The target was a GIY-YIG nuclease family protein from Bacteroidota.

Target sequence: MLTKNIKWYEPTELYVLTVNEYIKFGISSNWLRRQREYEIELEGEPFTKVHSINYSYRWQAELIEQILKWRLRKWAVSGRHEWIKHLQVQNVLDCLNQIREVIEEEFDRHYHIHNYGDDRYDWYKQIANGYFYDGE

Starting minibinder sequence: YDLSISEETLFKMFKETAKTPEIQAYQKGERDLTEDELKKFNEYMERPIRILALKVLKKLDEKDKKKKNQ

Here is the predicted structure of the unmutated complex.
């Protein structure tokens, strides 16, 4: 088993795309780089980012993505768990919102962190100001 | 992995990790994490994140069951 070094505390975006009849969700710490990768991977097929949530930490986005994969697995393309068919965008967004609501209501009320841009320094100031529960 | 760990404990672990000098320096843009620091945080974080995902899934399933019974 390969161990990868994951930057669990870097700012990370959770996004939802449409690609023809498919819906693809994912996470990225650099959307411009990821967008270029999609342009190559899809060989010029059009895609649209229809939703985006910015998280202060990668682990926050990763948590939601793992849960979303599991909740939508019935509609997942075989072997491509982030690729969804036979659902509308709103169905995927409703599922995403249910996950966020449970997390915010039952686990961490300040889980949602909105960053105004990709400015890592300002993002760090928000973290230093205690956007997460301060149980100390 | 021990699923009896409380949600409060897991979130406290994540908050305490965010306060460490190496994470603070990284988040302020002062330096990158070293390979050893990255490896340490991977080993520290991967399993608790998976446990938290399972706890959230359990809660979602409980809410679905409540709606069905109403």
């Amino acid at each position: 088993m390969l161990t990868k070094n994951i930057k669990w505390y870097e700012p990370t975006e959770l996004y939802v795309l449409t690609v023809n009849e498919y819906i693809k969700f994912g996470i990225s710490s650099n959307w411009l780089r990821r967008q270029r990768e999609y342009e190559i991977e899809l060989e010029g097929e059009p895609f649209t980012k229809v939703h985006s949530i910015n998280y202060s930490y990668r682990w926050q986005a990763e948590l939601i993505e793992q849960i979303l994969k599991w909740r939508l697995r019935k509609w997942a393309v075989s072997g491509r768990h982030e690729w969804i068919k036979h659902l509308q965008v709103q169905n995927v967004l409703d599922c995403l919102n249910q996950i966020r609501e449970v997390i915010e209501e039952e686990f961490d009320r300040h889980y949602h962190i909105h960053n105004y841009g990709d400015d890592r320094y300002d993002w760090y100031k928000q973290i230093a100001n205690g956007y997460f529960y301060d149980g100390e | 992995y021990d699923l009896s760990i409380s949600e409060e404990t897991l979130f406290k672990m994540f908050k305490e990790t965010a306060k460490t000098p190496e994470i603070q320096a990284y988040q302020k843009g002062e330096r990158d994490l070293t390979e050893d620091e990255l490896k340490k945080f991977n080993e520290y974080m991967e399993r608790p994140i998976r446990i938290l995902a399972l706890k959230v899934l359990k809660k979602l399933d409980e809410k679905d069951k409540k709606k069905k019974n109403q």

Every structure and every effect on binding described here was predicted by computation, not measured.

## Candidate 1

The starting binder served as the first reference, and Asn42Phe + Lys59Met changed two sites in its third helix. Asn42 had hydrogen-bonded to target Asn5, Trp8 and the backbone of Lys4 and Ile6, while Lys59 lay against target Val102 and Glu106.

The modelled interaction got much weaker, and no reliable complex emerged. Lost polar contacts may have contributed, but neither substitution could be blamed alone.

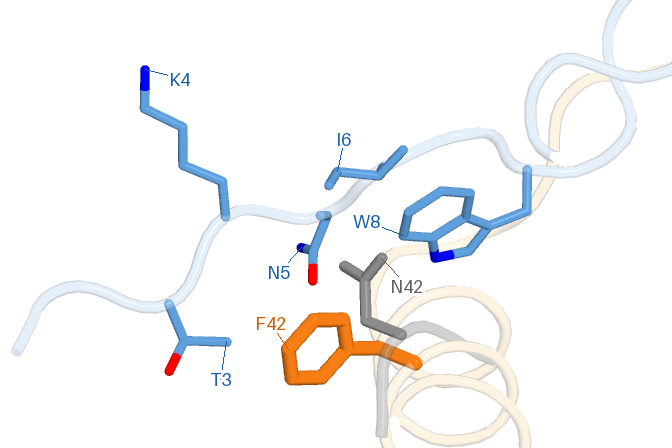
Asn42Phe is overlaid on the reference near target Lys4, Asn5, Ile6 and Trp8, with the old side chain gray, the new one orange and target residues blue. In every panel, a dashed line is a polar contact in that particular model; the description keeps to bonds found in a majority of the models.

## Candidate 2

Leu52Phe + Leu60Ala replaced two third-helix leucines. Leu52 had touched target Leu63 and Phe107, and Leu60 had nestled among target Arg71, Gln98, Ile99 and Val102.

This pair greatly weakened the modelled interaction and left the binder's placement uncertain. Phenylalanine may have crowded one site, or alanine underfilled the other.

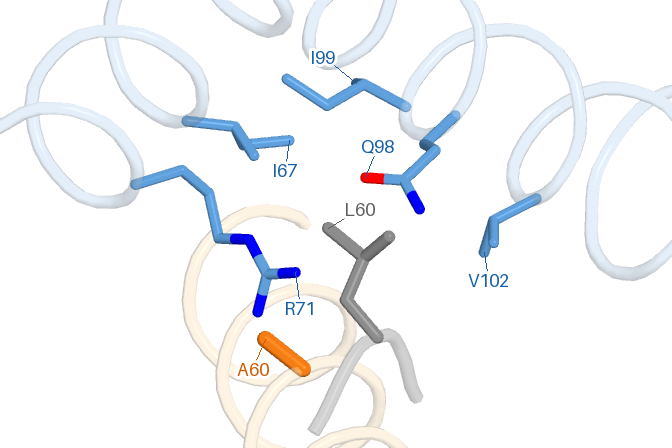
Leu60Ala is overlaid on the reference near target Arg71, Ile99 and Val102.

## Candidate 3

Asn42Gln + Val56Tyr lengthened the hydrogen-bonding asparagine and enlarged a third-helix valine that had contacted target Ile67, Ile103 and Phe107.

The modelled interaction was far weaker, with no dependable structure to inspect. A longer amide could have missed its partners, and tyrosine's hydroxyl may have suited that greasy patch poorly.

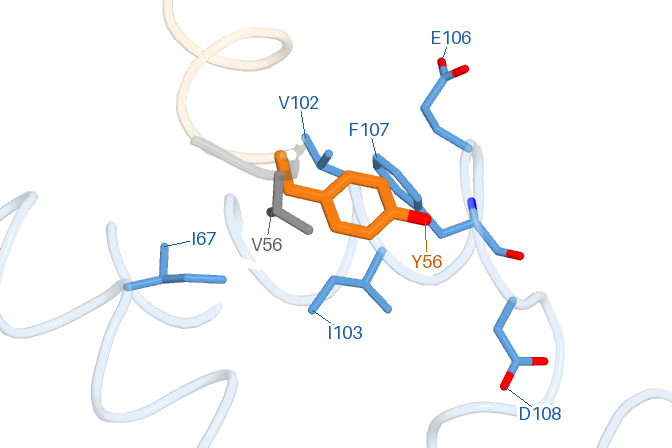
Val56Tyr is overlaid on the reference near target Ile67, Ile103 and Phe107.

## Candidate 4

In Lys15Glu + Phe41Tyr + Asn42Leu, first-helix Lys15 had lacked a consistent partner, Phe41 had only grazed target Trp8, and Asn42 had bonded to the target's N-terminal loop.

The modelled interaction weakened, and the binder could not be placed with confidence. Leucine's side chain cannot hydrogen-bond, which was one possible cause among three simultaneous changes.

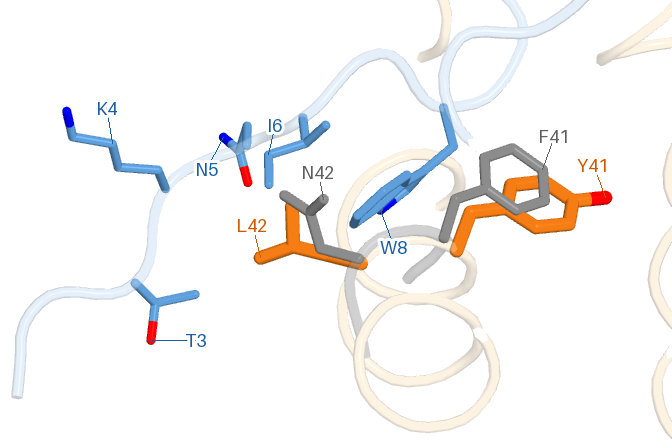
Asn42Leu and Phe41Tyr are overlaid on the reference near target Asn5, Ile6 and Trp8.

## Candidate 5

Asn42Tyr + Leu60Met altered the same loop-binding asparagine and the leucine beside target Ile99 and Val102.

The modelled interaction stayed about level. In a shifted complex, Met60 kept leucine's partners, as might be expected of a flexible hydrophobe of similar size. Tyr42 gave up the hydrogen bonds but rested on target Trp8, so aromatic contact may have compensated. Asn42 was evidently not indispensable.

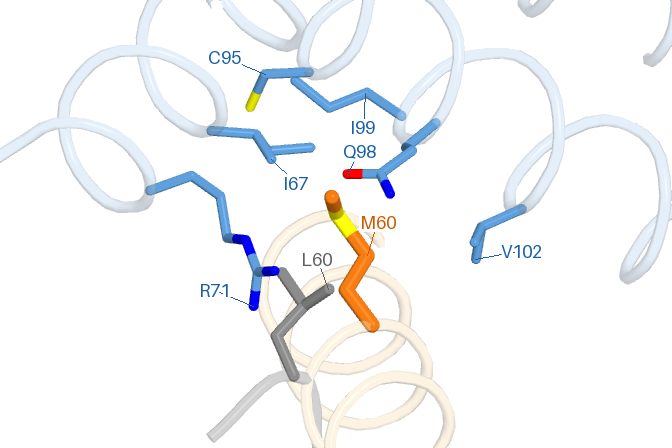
Leu60Met is shown among target Arg71, Gln98, Ile99 and Val102.

## Candidate 6

Phe41Leu + Leu52Asn + Lys55Leu fell entirely in the third helix. Phe41 had brushed target Trp8, Leu52 had covered target Leu63 and Phe107, and Lys55 had also leaned on Phe107.

A weaker modelled interaction resulted. Asn52 hardly reached leucine's partners, Leu55 found no lasting contact, and Leu41 skimmed target Ile6 and Trp8. The binder moved, losing the backbone hydrogen bond from its Phe14 to target Tyr9. A polar amide facing a hydrophobic patch was a plausible liability.

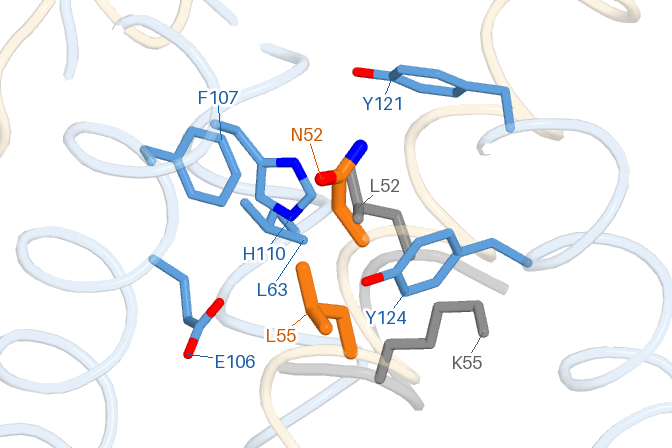
Lys55Leu and Leu52Asn appear near target Leu63 and Phe107, with the old binder overlaid.

## Candidate 7

Ile23Leu + Val56Tyr changed a second-helix contact with target Tyr9 and the valine facing target Ile67, Ile103 and Phe107.

The modelled interaction got weaker. Leu23 still touched target Tyr9, whereas Tyr56 met target Val102 and Ile103 and lost Ile67 and Phe107 as the binder repositioned. Tyrosine, common to this candidate and candidate 3, seemed the likelier cause.

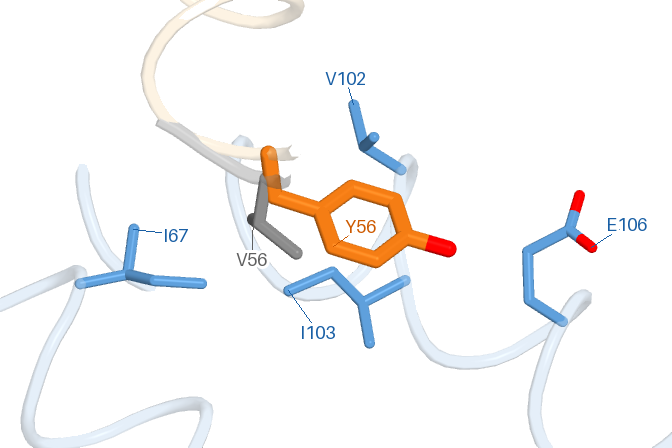
Val56Tyr appears near target Ile67, Val102 and Ile103, with the old binder overlaid.

## Candidate 8

Phe11Leu + Lys28Phe removed a first-helix ring that had touched target Trp59, Phe107 and Tyr111, and added one at a second-helix position with no regular partner.

There was little change in the modelled interaction. After some movement, Leu11 contacted target Phe107 and Asp108, Phe28 reached target Trp123, and binder Lys15 formed a salt bridge with target Asp108. These gains may have offset the lost aromatic contacts.

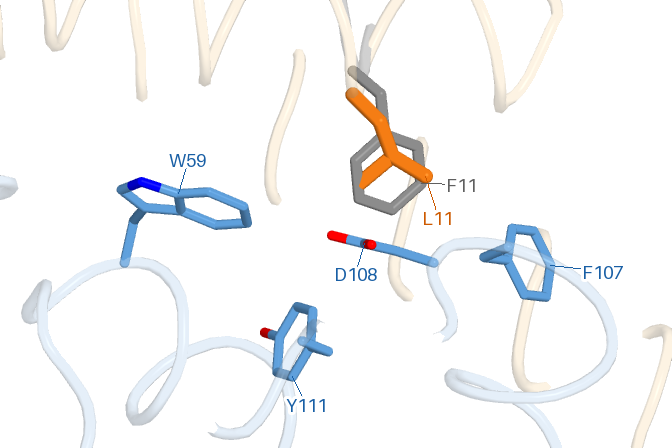
Phe11Leu is shown beside target Trp59, Phe107, Asp108 and Tyr111.

## Candidate 9

Phe11Tyr + Lys15Glu added a hydroxyl to the ring in that aromatic cluster and reversed the charge of an unpartnered lysine.

The modelled interaction was essentially unchanged. Tyr11 retained only target Phe107, Glu15 remained free, and the shifted binder lost other contacts with target Phe107. The contacts did not explain why this cost so little.

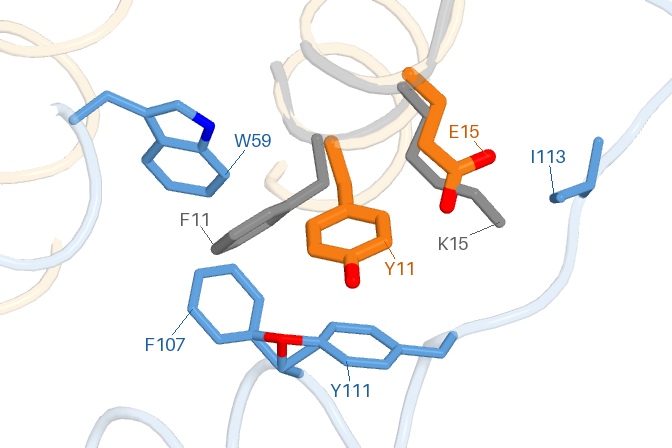
Phe11Tyr and Lys15Glu appear near target Trp59, Phe107 and Tyr111, with the old binder overlaid.

## Candidate 10

Tyr26Lys + Lys28Arg + Leu52Pro replaced a second-helix tyrosine touching target Glu10, the free Lys28, and the leucine against target Leu63 and Phe107.

The modelled interaction became much weaker, and no convincing arrangement was found. Proline was the natural suspect, since it lacks the backbone NH needed within a helix, although it was not tested alone.

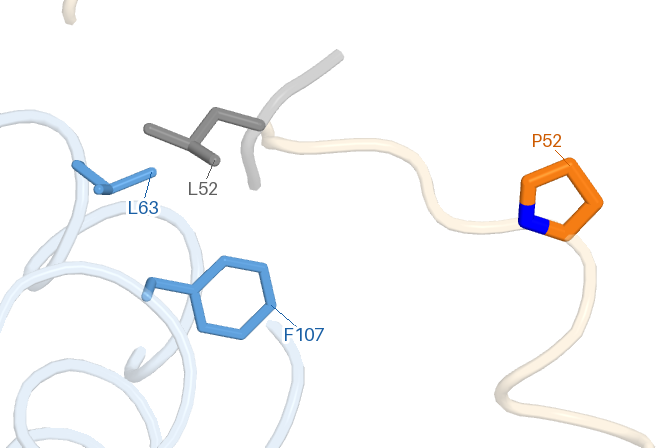
Leu52Pro is overlaid on the reference near target Leu63 and Phe107.

## Candidate 11

Phe11Ile + Tyr26Arg took away the rings contacting the target's Trp59, Phe107 and Tyr111 cluster and its Glu10, respectively.

The modelled interaction held roughly steady. Ile11 had no persistent partner, and Arg26 merely brushed target Leu2 and Lys4. The binder settled differently, its Asp32 hydrogen-bonding to target Thr3 and its Phe41 meeting target Ile6 and Tyr9, which perhaps made up for the losses.

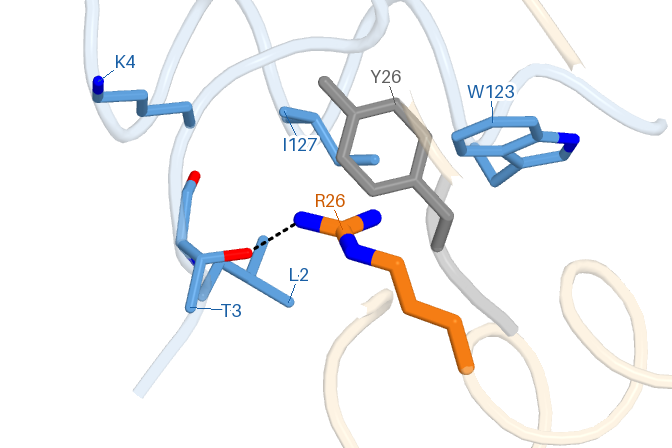
Tyr26Arg appears near target Leu2, Thr3 and Lys4, with the old binder overlaid.

## Candidate 12

Asp61Glu + Lys63Gln lay toward the end of the third helix. Asp61 had formed a salt bridge with target Arg71, and Lys63 another with target Glu105 while touching Val102.

This made no real difference to the modelled interaction. Both bridges gave way to glancing contacts, while binder Glu8 gained a hydrogen bond to target His114 in the adjusted complex. Such bridges may contribute little when water competes for the charges.

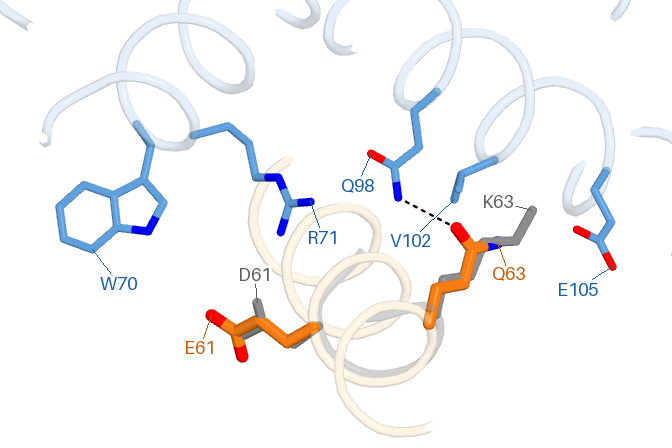
Lys63Gln and Asp61Glu appear near target Arg71, Val102 and Glu105, with the old binder overlaid.

## Candidate 13

Phe41Tyr + Val56Phe modified the ring grazing target Trp8 and the valine against target Ile67, Ile103 and Phe107.

The modelled interaction got stronger, and this candidate became the reference. Tyr41 still only grazed target Trp8, while Phe56 spanned target Ile67, Val102 and Ile103. The binder also shifted, its Ser6 and Thr9 hydrogen-bonding to target Asp134 and its Leu10 meeting target Ile127. A large ring without tyrosine's hydroxyl probably suited the hydrophobic patch, though Phe56's effect was not isolated.

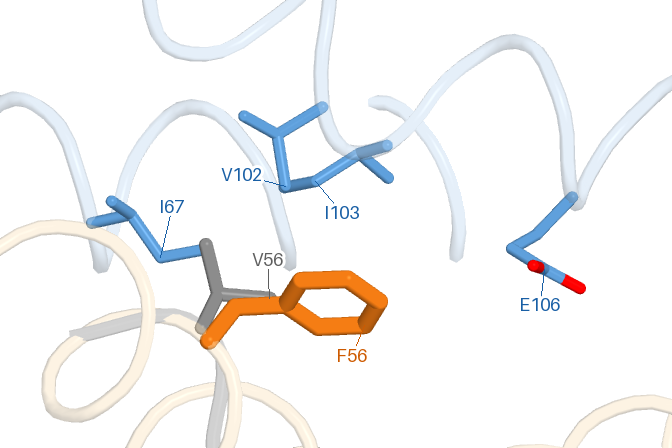
Val56Phe appears near target Ile67, Val102 and Ile103, with the old binder overlaid.

## Candidate 14

Ile5His + Asn42Glu came next. In the new reference, Ile5, in the binder's opening loop, touched target Ile127 and Phe132, while Asn42 hydrogen-bonded to target Trp8 and the Lys4 backbone.

The modelled interaction weakened sharply. His5 made no stable contact, Glu42 simply lay against target Asn5, and the displaced binder lost its bonds to target Asp134. Glutamate cannot donate a hydrogen bond as asparagine does, which may have mattered.

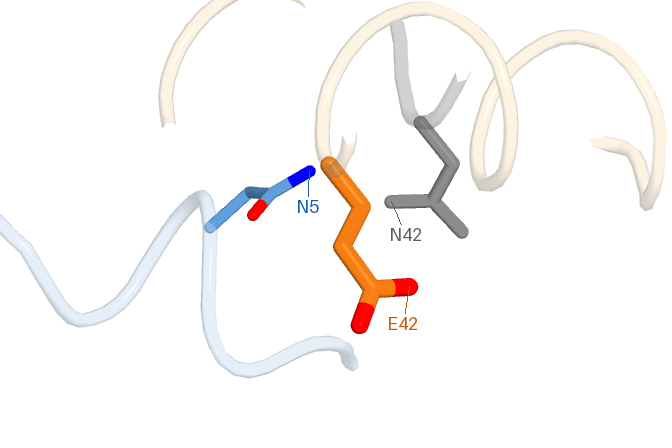
Asn42Glu appears beside target Asn5, with the old binder overlaid.

## Candidate 15

Phe11Tyr + Ile51Val revisited Phe11, now surrounded by target Trp59, Glu106, Phe107 and Tyr111, and trimmed a third-helix residue with no steady partner.

The modelled interaction was much weaker, and no trustworthy complex formed. Tyr11 had been tolerated earlier, so either the new arrangement left less room for its hydroxyl or Val51 disturbed the binder itself.

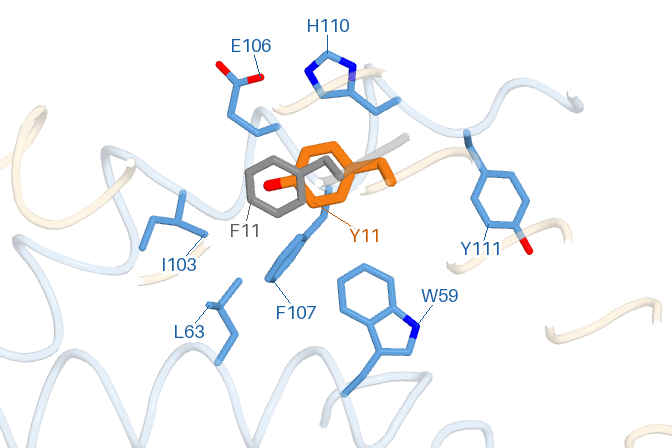
Phe11Tyr is shown near target Trp59, Glu106, Phe107 and Tyr111.

## Candidate 16

Phe11Thr + Gln27Leu replaced the same ring, along with a second-helix glutamine that hydrogen-bonded to the backbone of target Tyr9.

Together they made the modelled interaction far weaker, with no well-defined placement. Threonine offered little surface to the aromatic cluster and leucine could not keep glutamine's bond, so either may have been responsible.

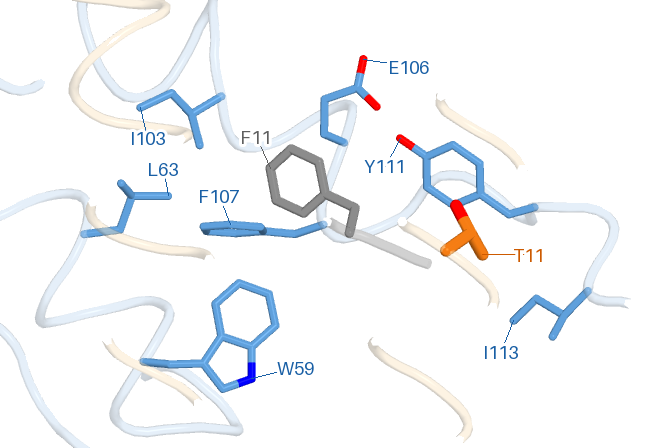
Phe11Thr is overlaid on the reference near target Trp59, Phe107 and Tyr111.

## Candidate 17

Phe11Ile + Asn42Leu put aliphatic side chains in place of the ring against target Trp59 and Phe107 and the amide bonded to target Lys4 and Trp8.

A large weakening of the modelled interaction followed, and the structure was too uncertain to interpret. Ile11 had been accepted in candidate 11, so Leu42, a greater dependence on Phe11 in this reference, or both could have explained it.

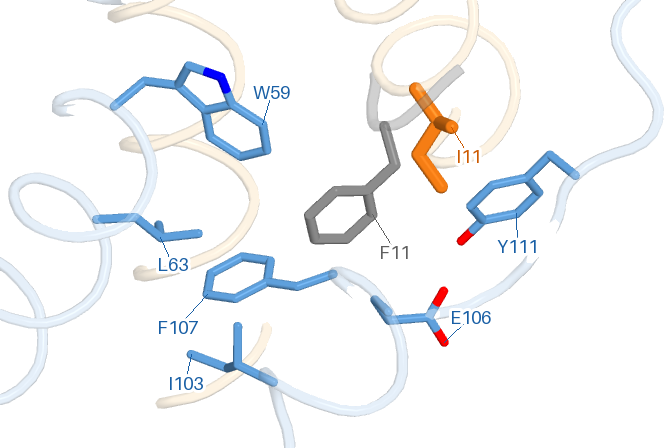
Phe11Ile is overlaid on the reference near target Trp59, Phe107 and Tyr111.

## Candidate 18

Ile5Val + Phe14Ile shortened the loop residue touching target Ile127 and Phe132, and replaced a first-helix ring that lay on target Trp59 while its backbone bonded to target Tyr9.

The modelled interaction got much stronger, making this the reference. Val5 lost its partners, but Ile14 kept both contacts and added packing against target Tyr9. As the binder moved, it gave up its bonds to target Asp134, and its Tyr26, Gln27 and Glu35 hydrogen-bonded to the target's Ile6 backbone, Trp8 backbone and Thr3, respectively. The smaller Ile14 may have let the target's N-terminal loop settle closer, though Val5 could have contributed.

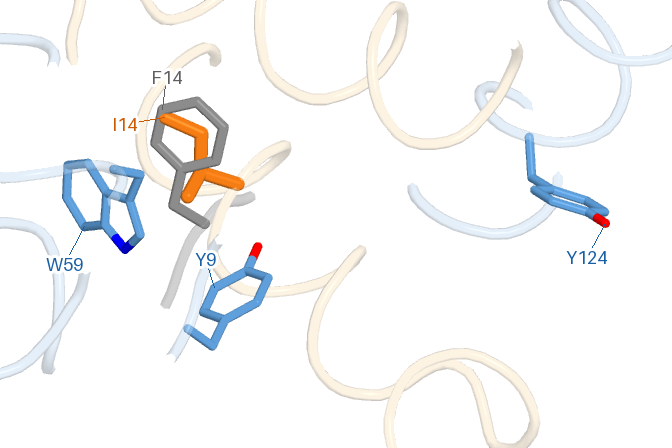
Phe14Ile is shown beside target Tyr9 and Trp59.

## Candidate 19

Val5Ile + Thr17Ile + Tyr44Asp restored the original residue at position 5, where valine had been unpartnered. First-helix Thr17 had grazed target Tyr9, and third-helix Tyr44 had touched target Ile127.

The modelled interaction strengthened, and all three substitutions were kept. None of the new side chains contacted the target consistently. Instead, with another shift, binder Lys15 formed a salt bridge with target Asp134 and binder Ala18 met target Phe132. The benefit was presumably indirect, and the contacts did not reveal which substitution produced it.

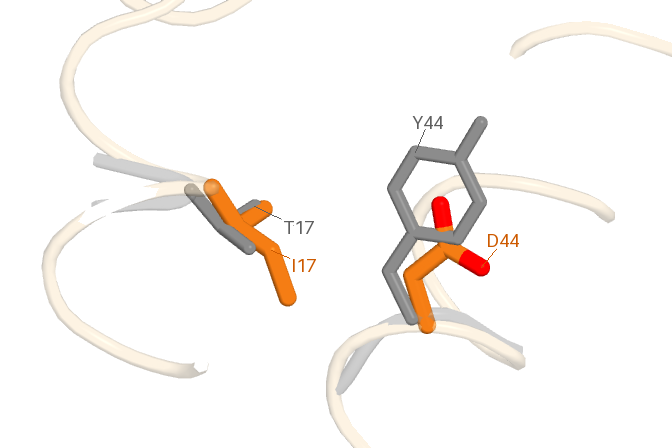
Tyr44Asp and Thr17Ile appear with the old binder overlaid and no target residue close enough to draw.

## What the predictions favored

Candidate 19 was the best overall, with a confidently predicted interface and a much stronger modelled interaction than the start. It carried Phe14Ile + Thr17Ile + Phe41Tyr + Tyr44Asp + Val56Phe.

Final sequence: YDLSISEETLFKMIKEIAKTPEIQAYQKGERDLTEDELKKYNEDMERPIRILALKFLKKLDEKDKKKKNQ

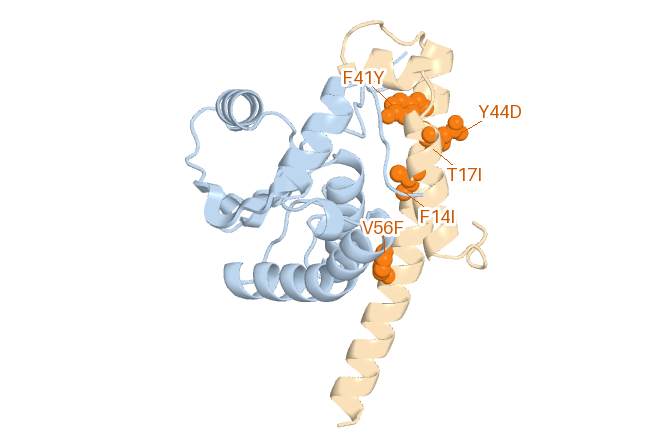
The final complex shows the target in pale blue, the binder in pale orange and side chains that differ from the start as orange spheres.

Along the target's helices, the predictions favored a hydrophobic stripe of binder Ile49, Leu52, Phe56, Leu57 and Leu60, covering target Leu63, Ile67, Ile99, Val102 and Ile103. Position 56 did best with phenylalanine, and position 60 accepted methionine. Near target Trp59, they favored an aromatic Phe11 against Phe107 and a compact, branched Ile14 against Tyr9, with binder Met45 covering target Trp8 and Tyr9.

The target's N-terminal loop suited hydrogen-bonding side chains at binder positions 26, 27, 35 and 42. Asparagine was the safest choice at 42, although tyrosine was tolerated once. Binder Lys15 paired with target Asp134, while the salt bridges from binder positions 61 and 63 appeared dispensable.

Since substitutions always came in groups, the cautions remained inferences. The predictions disfavored phenylalanine, asparagine or proline at binder position 52, tyrosine at 56, alanine at 60, most replacements of Asn42, and replacing Phe11 once Tyr41 and Phe56 were in place.